Side-chain changes in a nanobody directed at an Acinetobacter DUF4268 protein

The target is a DUF4268 domain-containing protein from Acinetobacter. Its site is a surface of beta strands, where aromatic side chains lie among histidines and acidic residues.

The target sequence is: MDMLSQFTQWVNKQSAIAKQQGFMIEINIHESYFTQIFLDNDEFIAEITFWKNYNLFHVEILSTCSEEHLYINSGEYDPNIKFSDFFSDFLERLQLKNEYDFN

The binder is a nanobody, with the starting sequence: EVQLVESGGGLVQPGGSLRLSCTTSTSLSSLLYIGWYRQAPGKQRELVASIVGDDELDYADSMKGRFTISRDNARNTVFLEMNNLTTEDTAVYYCNAILVSASRLLLSYWGQGTQVTVSS

In silico complex, binder last:
Amino acid sequence: MDMLSQFTQWVNKQSAIAKQQGFMIEINIHESYFTQIFLDNDEFIAEITFWKNYNLFHVEILSTCSEEHLYINSGEYDPNIKFSDFFSDFLERLQLKNEYDFN
Amino acid sequence: EVQLVESGGGLVQPGGSLRLSCTTSTSLSSLLYIGWYRQAPGKQRELVASIVGDDELDYADSMKGRFTISRDNARNTVFLEMNNLTTEDTAVYYCNAILVSASRLLLSYWGQGTQVTVSS
Repeated sequence: MDMLSQFTQWVNKQSAIAKQQGFMIEINIHESYFTQIFLDNDEFIAEITFWKNYNLFHVEILSTCSEEHLYINSGEYDPNIKFSDFFSDFLERLQLKNEYDFN
Repeated sequence: EVQLVESGGGLVQPGGSLRLSCTTSTSLSSLLYIGWYRQAPGKQRELVASIVGDDELDYADSMKGRFTISRDNARNTVFLEMNNLTTEDTAVYYCNAILVSASRLLLSYWGQGTQVTVSS
């Protein structure tokens, strides 16, 4: 299973958690190209986009009220790090639990 | 930095039509993706239609047959033609573009949006 497909599976799991915490979710899957998830609530407007070639990602968080950029990062995903760990700063800034939220 | 400017929104009666434009500050051929999203107050942002790569068109299932996405490369403009509009189509419409920079960064840009209001 390629990395984009693994990301899409992770996004589907993470979206269920986010919905339980009150986020509105939209997931756009373009097989063999990219997967994009939007996570919005009354405080945050957020996105992750993951592109197949070179496993590139873009993350962004805006404040819903001010539309100010609270967090932006782009780069290449490191396959030696689990998605939940790699995107942990993004999830923490959204106050989201991840799929491994034990202890 | 890429700038996106939407236009063509407005007030229209149910059953009417509008054509939205999204003009980019860069060549459309340099984009990996350009698409239209919409968001009504209190509702989730949703995909309407997009162009992936050169010519792959993608439409949300609920939009098929009513909406058409197209482009004019010479004017760096992508269009959304909307037909048979209903009040459920009332929203702010945004364009989104995705590209890879020379430094291999995946970048996502949004326009400010254009309001579409369907009201009798």

Structures and outcomes alike are computed rather than measured, each effect reflecting how a model rates the predicted interface. Residues are numbered sequentially along each chain, not by an antibody convention. Each candidate is made from, and compared with, the best design so far, called the incumbent.

In the starting model, the binder's CDR1 and CDR2 loops meet target His30, Tyr33, Phe34 and Trp51. CDR3 runs along target Leu56 to His58, while framework residues gather around target Phe38.

The first candidate changes binder Asp58 to Tyr, Ile98 to Lys and Arg104 to Asn, which together appear beneficial to predicted binding. In CDR2, Tyr58 lies against target His30, as the aspartate did. In CDR3, position 98 trades a hydrophobic contact with target Phe34 for a salt bridge to target Glu47 and contact with Thr49. Position 104 leaves target Tyr54, and its salt bridge to target Glu76 becomes a hydrogen bond. Pairing lysine with an acid plausibly helps, although no single change can be credited. All three are carried forward.

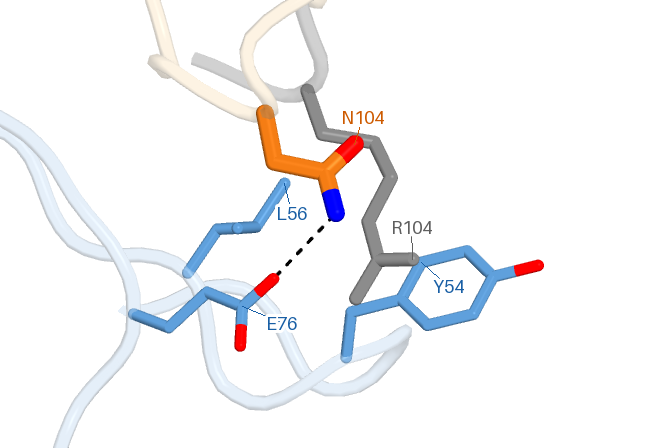
Binder Arg104 to Asn, with the old side chain gray, the new one orange, and target Tyr54, Leu56 and Glu76 blue. These views use one predicted model apiece and draw its polar contacts as dashes; only those that persist from model to model count as bonds in the text.

Introduced into the binder, Val52 to Phe gives a predicted affinity that is severely compromised. This CDR2 valine rests against target Tyr33 and Trp51. A phenyl ring might seem suited to such aromatic neighbours, but the candidate cannot be placed reliably on the target, leaving no contacts to explain the loss. The incumbent stands.

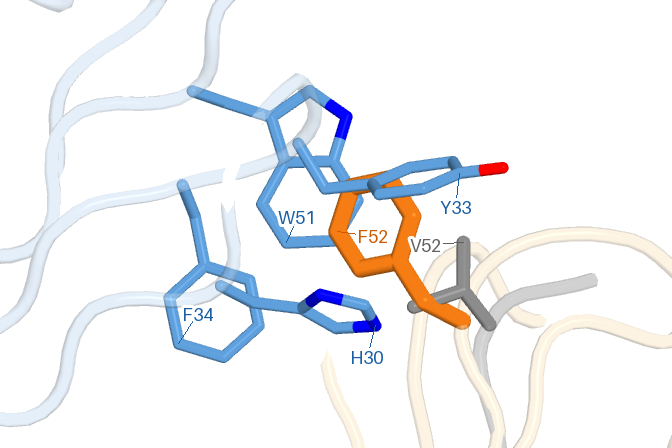
Binder Val52 to Phe, overlaid on the earlier design's pose, with target His30, Tyr33, Phe34 and Trp51.

With binder Tyr58 to Phe and Val100 to Phe, predicted binding goes down. Phe58 keeps target His30 and adds target Tyr33, while Phe100 in CDR3 keeps target Leu56 and adds Trp51. More aromatic contact therefore does not ensure a better design. The cost could lie in the lost hydroxyl at 58 or the added bulk at 100, and neither change is kept.

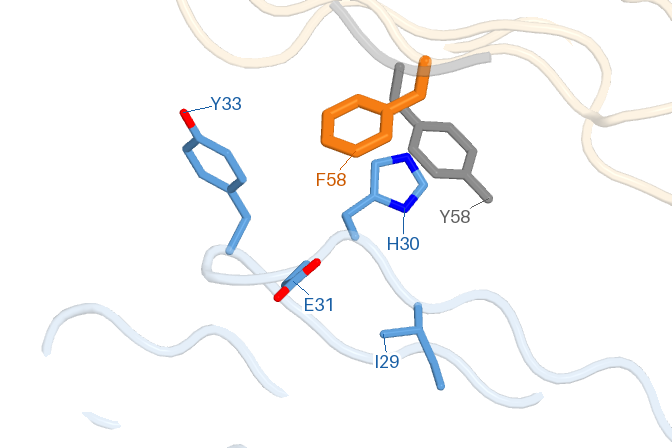
Binder Tyr58 to Phe, with target Ile29, His30, Glu31 and Tyr33.

The candidate combining binder Asn104 to Arg and Ser108 to Gln has a sharply decreased computed affinity. In the incumbent's CDR3, Asn104 hydrogen bonds to target Glu76 and Ser108 sits against target His58; the candidate has no dependable binding geometry and is dropped. Since the starting design accommodates Arg104, suspicion falls on the longer glutamine, although its effect is not isolated.

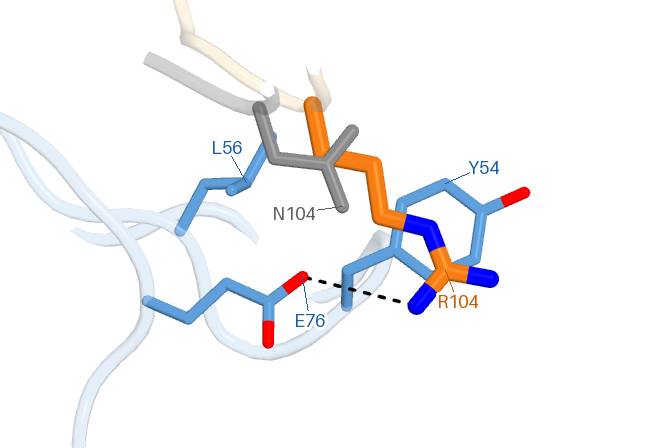
Binder Asn104 to Arg, with target Tyr54, Leu56 and Glu76.

Binder Leu57 to Ala appears strongly detrimental to modelled binding. The CDR2 leucine only grazes target His30, and alanine makes no lasting contact. Nearby, binder Glu56 leaves target Tyr33 and binder Asp55 hydrogen bonds to it instead, while framework Leu47 gains a backbone hydrogen bond to target Glu26. These contacts hardly explain so large a loss; the leucine, which stays, may support the loop's shape.

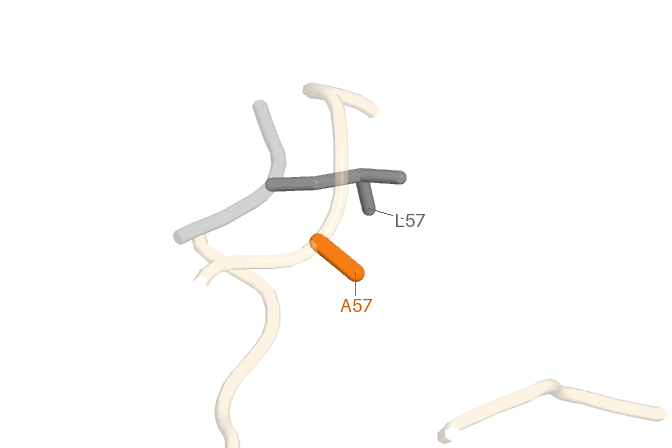
Binder Leu57 to Ala, with no target residue near enough to draw.

Changing binder Tyr33 to His and Val52 to Lys gives an expected affinity that is greatly compromised. The incumbent's CDR1 tyrosine lies on target Phe34 and Trp51, and its valine on target Tyr33 and Trp51. No convincing complex forms in the model, and both changes are discarded. A smaller polar ring and a charged chain probably suit this aromatic cluster poorly, though their shares cannot be separated.

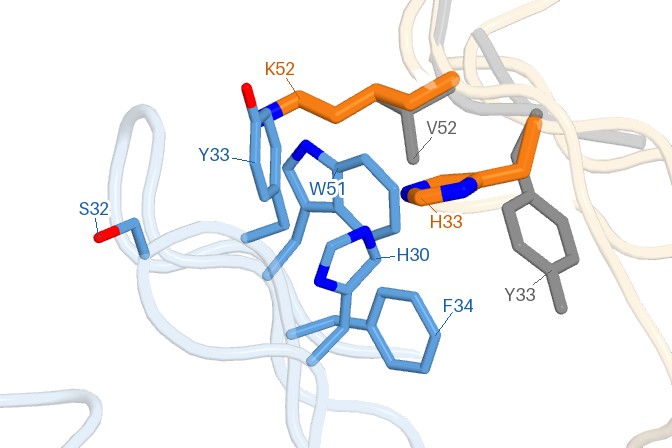
Binder Val52 to Lys and Tyr33 to His, overlaid on the earlier design's pose, with target His30, Tyr33, Phe34 and Trp51.

When binder Glu56 changes to Pro and Leu106 to Tyr, predicted binding goes down steeply. Glu56 in CDR2 touches target His30 and Tyr33. Leu106 in CDR3 nestles against target Leu56, Phe57 and His58, with a backbone hydrogen bond to that histidine. Proline could distort one loop, or tyrosine crowd the other, but the candidate's placement is too uncertain to tell. The incumbent remains.

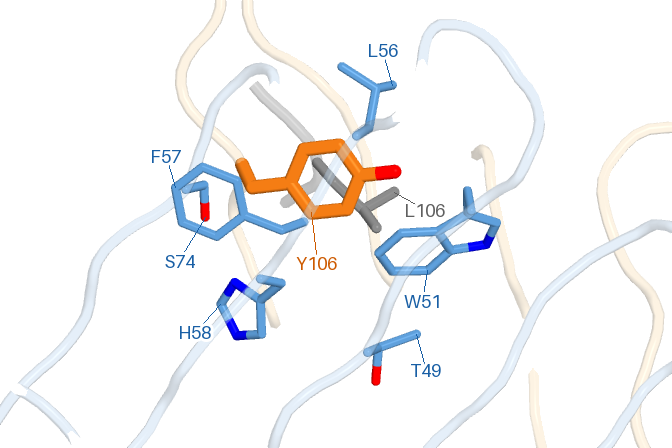
Binder Leu106 to Tyr, with target Trp51, Leu56, Phe57 and His58.

For binder Leu106 to Thr alone, computed affinity decreases greatly. The leucine's fit along target Leu56 to His58 gives way to an unresolved interface. Threonine is shorter, more polar and branched close to the backbone, so it probably cannot cover the same surface. Leucine is retained.

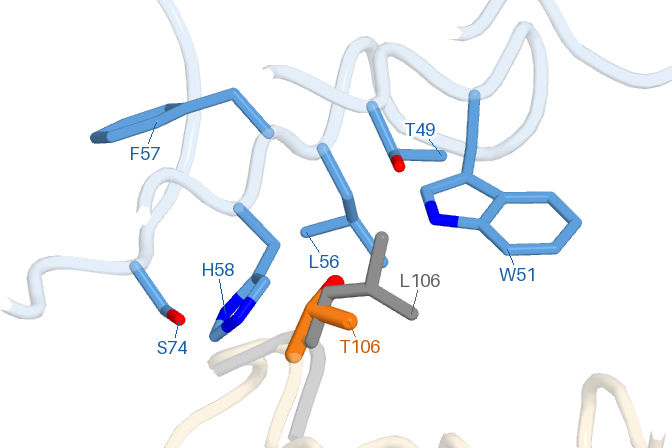
Binder Leu106 to Thr, with target Trp51, Leu56, Phe57 and His58.

Binder Val52 to Phe together with Gly53 to Asp appears beneficial to predicted binding. Where valine reached target Tyr33 and Trp51, phenylalanine also reaches His30 and Phe34, spanning the aromatic cluster. Binder Asp54 gains a hydrogen bond to target Tyr33, and binder Lys98 and Leu106 now touch target Trp51. Position 53 makes no persistent contact before or after, yet it is all that distinguishes this candidate from the unfavourable one with Phe52 alone. Replacing a flexible glycine may hold CDR2 in a shape that presents the ring productively. The pair enters the incumbent.

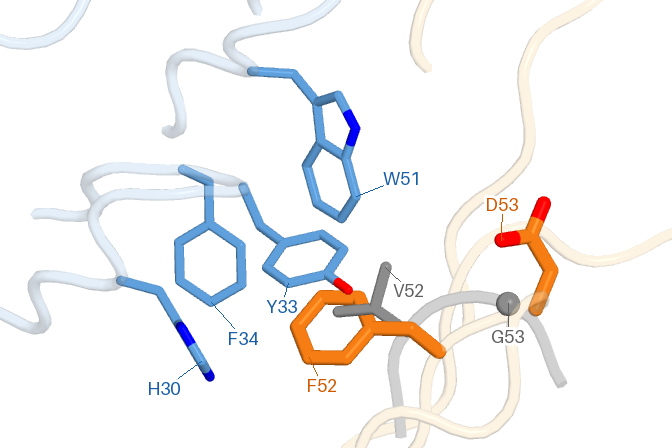
Binder Val52 to Phe and Gly53 to Asp, with target His30, Tyr33, Phe34 and Trp51.

Introduced into the binder's CDR2, Asp54 to Pro gives a lower modelled affinity. The aspartate touches and hydrogen bonds to target Tyr33, whereas proline does neither. Binder Glu56 takes up a hydrogen bond to that tyrosine, but binder Phe52 and Lys98 lose target Trp51, suggesting a disturbance beyond the changed residue. Asp54 stays.

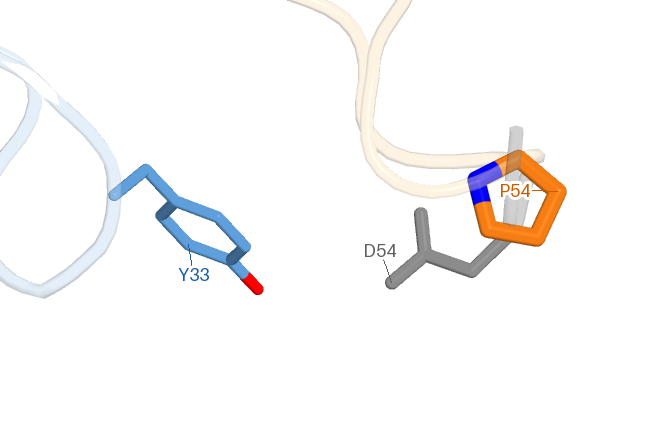
Binder Asp54 to Pro, with target Tyr33.

With binder Asp55 to Gly, predicted binding stays about where it was. Neither residue engages the target consistently, and the only contact lost is between framework Gln44 and target Ile25. This CDR2 side chain seems dispensable, but the incumbent is not displaced.

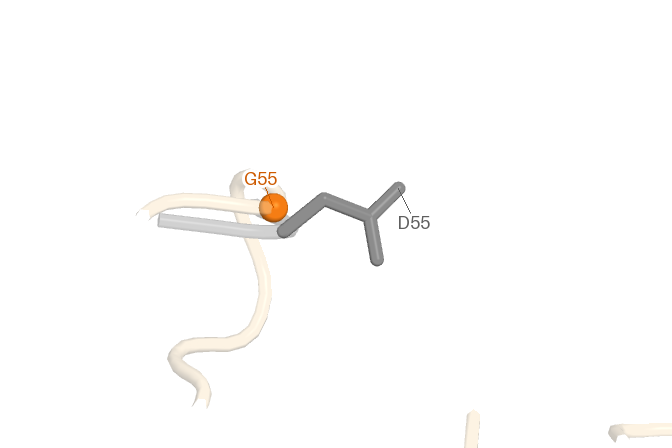
Binder Asp55 to Gly, with no target residue near enough to draw.

The binder Phe52 to Asn candidate's expected affinity decreases sharply. Phenylalanine spans target His30, Tyr33, Phe34 and Trp51, and with asparagine the model finds no trustworthy arrangement. A small polar amide presumably cannot replace the ring's broad nonpolar face, and Phe52 is kept.

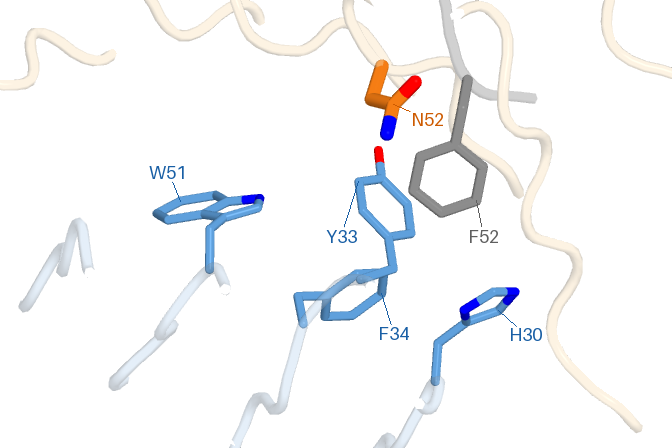
Binder Phe52 to Asn, with target His30, Tyr33, Phe34 and Trp51.

Binder Tyr58 to Asn appears beneficial to computed binding. Asparagine touches target His30 just as tyrosine did, while framework Gln44 loses its contact with target Ile25 and its hydrogen bond to the backbone of target Phe38. The contacts do not explain the gain, though they suggest that no ring is needed at 58 to meet the histidine. This candidate becomes the incumbent.

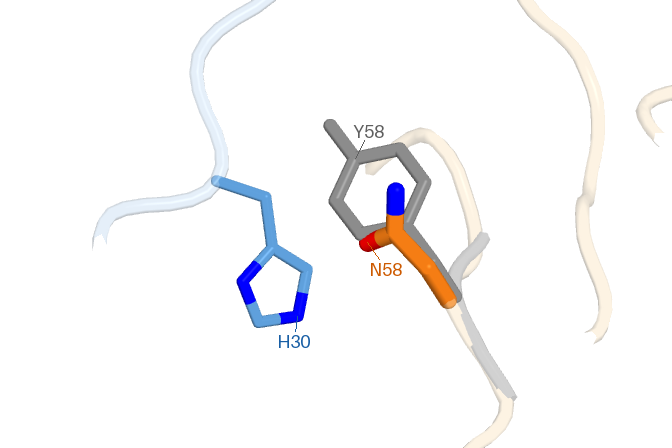
Binder Tyr58 to Asn, with target His30.

Placed in the binder, Phe52 to Pro gives a severely compromised predicted affinity. The ring that covered the target's aromatic cluster is gone, and no reliable complex emerges. Proline offers less surface and also restricts the backbone, either of which could account for the loss. The incumbent is unchanged.

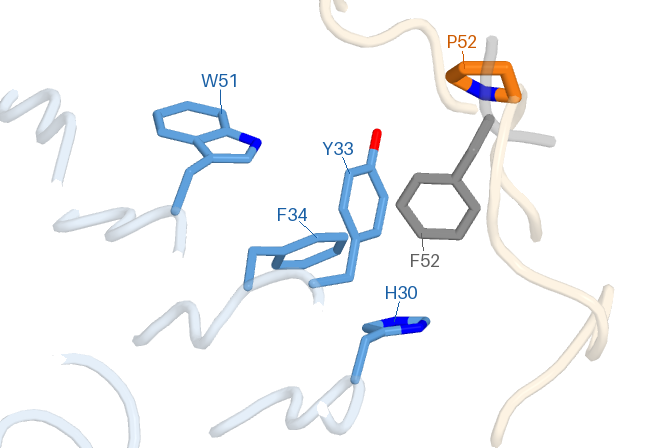
Binder Phe52 to Pro, with target His30, Tyr33, Phe34 and Trp51.

With binder Tyr33 to Asp and Leu107 to His, modelled binding falls a long way. The tyrosine covers target Phe34 and Trp51, whereas Leu107 in CDR3 merely brushes target His58. The candidate cannot be positioned with confidence and is set aside. A carboxylate against aromatic rings seems the likelier cause, although His107 may contribute.

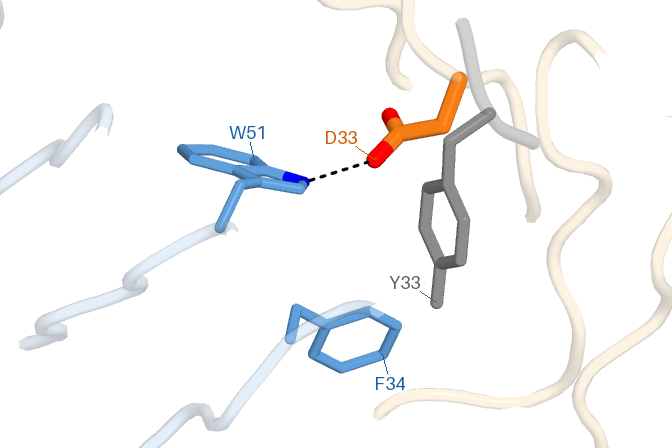
Binder Tyr33 to Asp, with target Phe34 and Trp51.

The candidate carrying binder Tyr33 to Ser, Lys98 to Arg and Leu106 to Pro has a greatly decreased predicted affinity. All three incumbent residues touch target Trp51; Lys98 also pairs with target Glu47, and Leu106 makes backbone hydrogen bonds to target His58 and Ser74. The new interface is undefined. Serine removes a ring, arginine enlarges the charged group and proline lacks a backbone hydrogen bond donor, so any could be responsible. None is adopted.

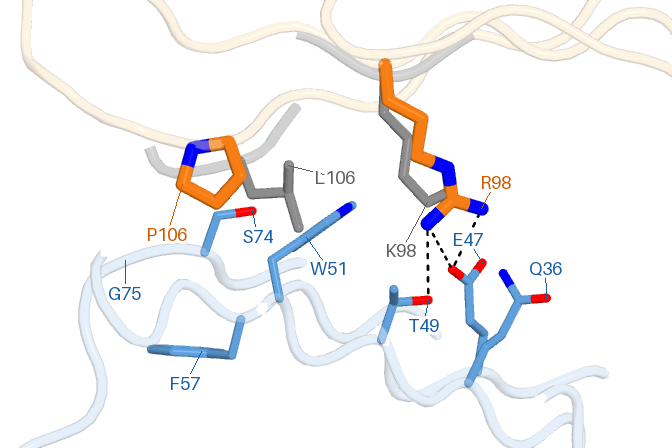
Binder Leu106 to Pro and Lys98 to Arg, with target Glu47, Thr49, Trp51, Phe57 and Ser74.

The best design overall differs from the start by Val52 to Phe, Gly53 to Asp, Asp58 to Asn, Ile98 to Lys and Arg104 to Asn. Its predicted binding is far better than the starting design's, and its interface is modelled with confidence.

Its sequence is: EVQLVESGGGLVQPGGSLRLSCTTSTSLSSLLYIGWYRQAPGKQRELVASIFDDDELNYADSMKGRFTISRDNARNTVFLEMNNLTTEDTAVYYCNAKLVSASNLLLSYWGQGTQVTVSS

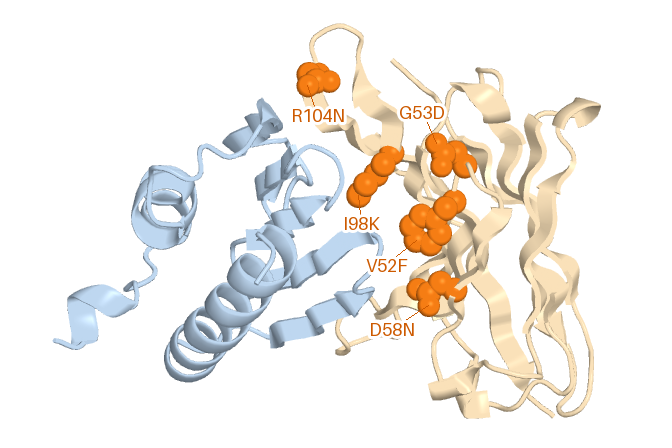
The whole final complex, with the target pale blue, the binder pale orange and side chains that differ from the start as orange spheres.

The predictions favour a binder that meets the target's aromatic cluster with rings at positions 33 and 52: tyrosine at the first and phenylalanine at the second, provided Asp53 accompanies it. At the cluster's edge they favour small polar residues, with binder Asp54 hydrogen bonding to target Tyr33 and binder Asn58 beside target His30. In CDR3 they favour Leu106, nonpolar and hydrogen bonded through its backbone to the target strand. Binder Lys98 opposite target Glu47 belongs to the preferred design, although its own contribution is not isolated. Framework Tyr37, Gln44, Arg45 and Trp110 complete the interface around target Phe38 and remain untested.

The predictions disfavour polar residues or proline at binder position 52, threonine at 106, proline at 54 and alanine at 57, as well as every tested combination that removes binder Tyr33. They also caution against judging a change by its contacts alone, since added rings at 58 and 100 together lower predicted binding, while positions 53 and 57 matter despite scarcely meeting the target.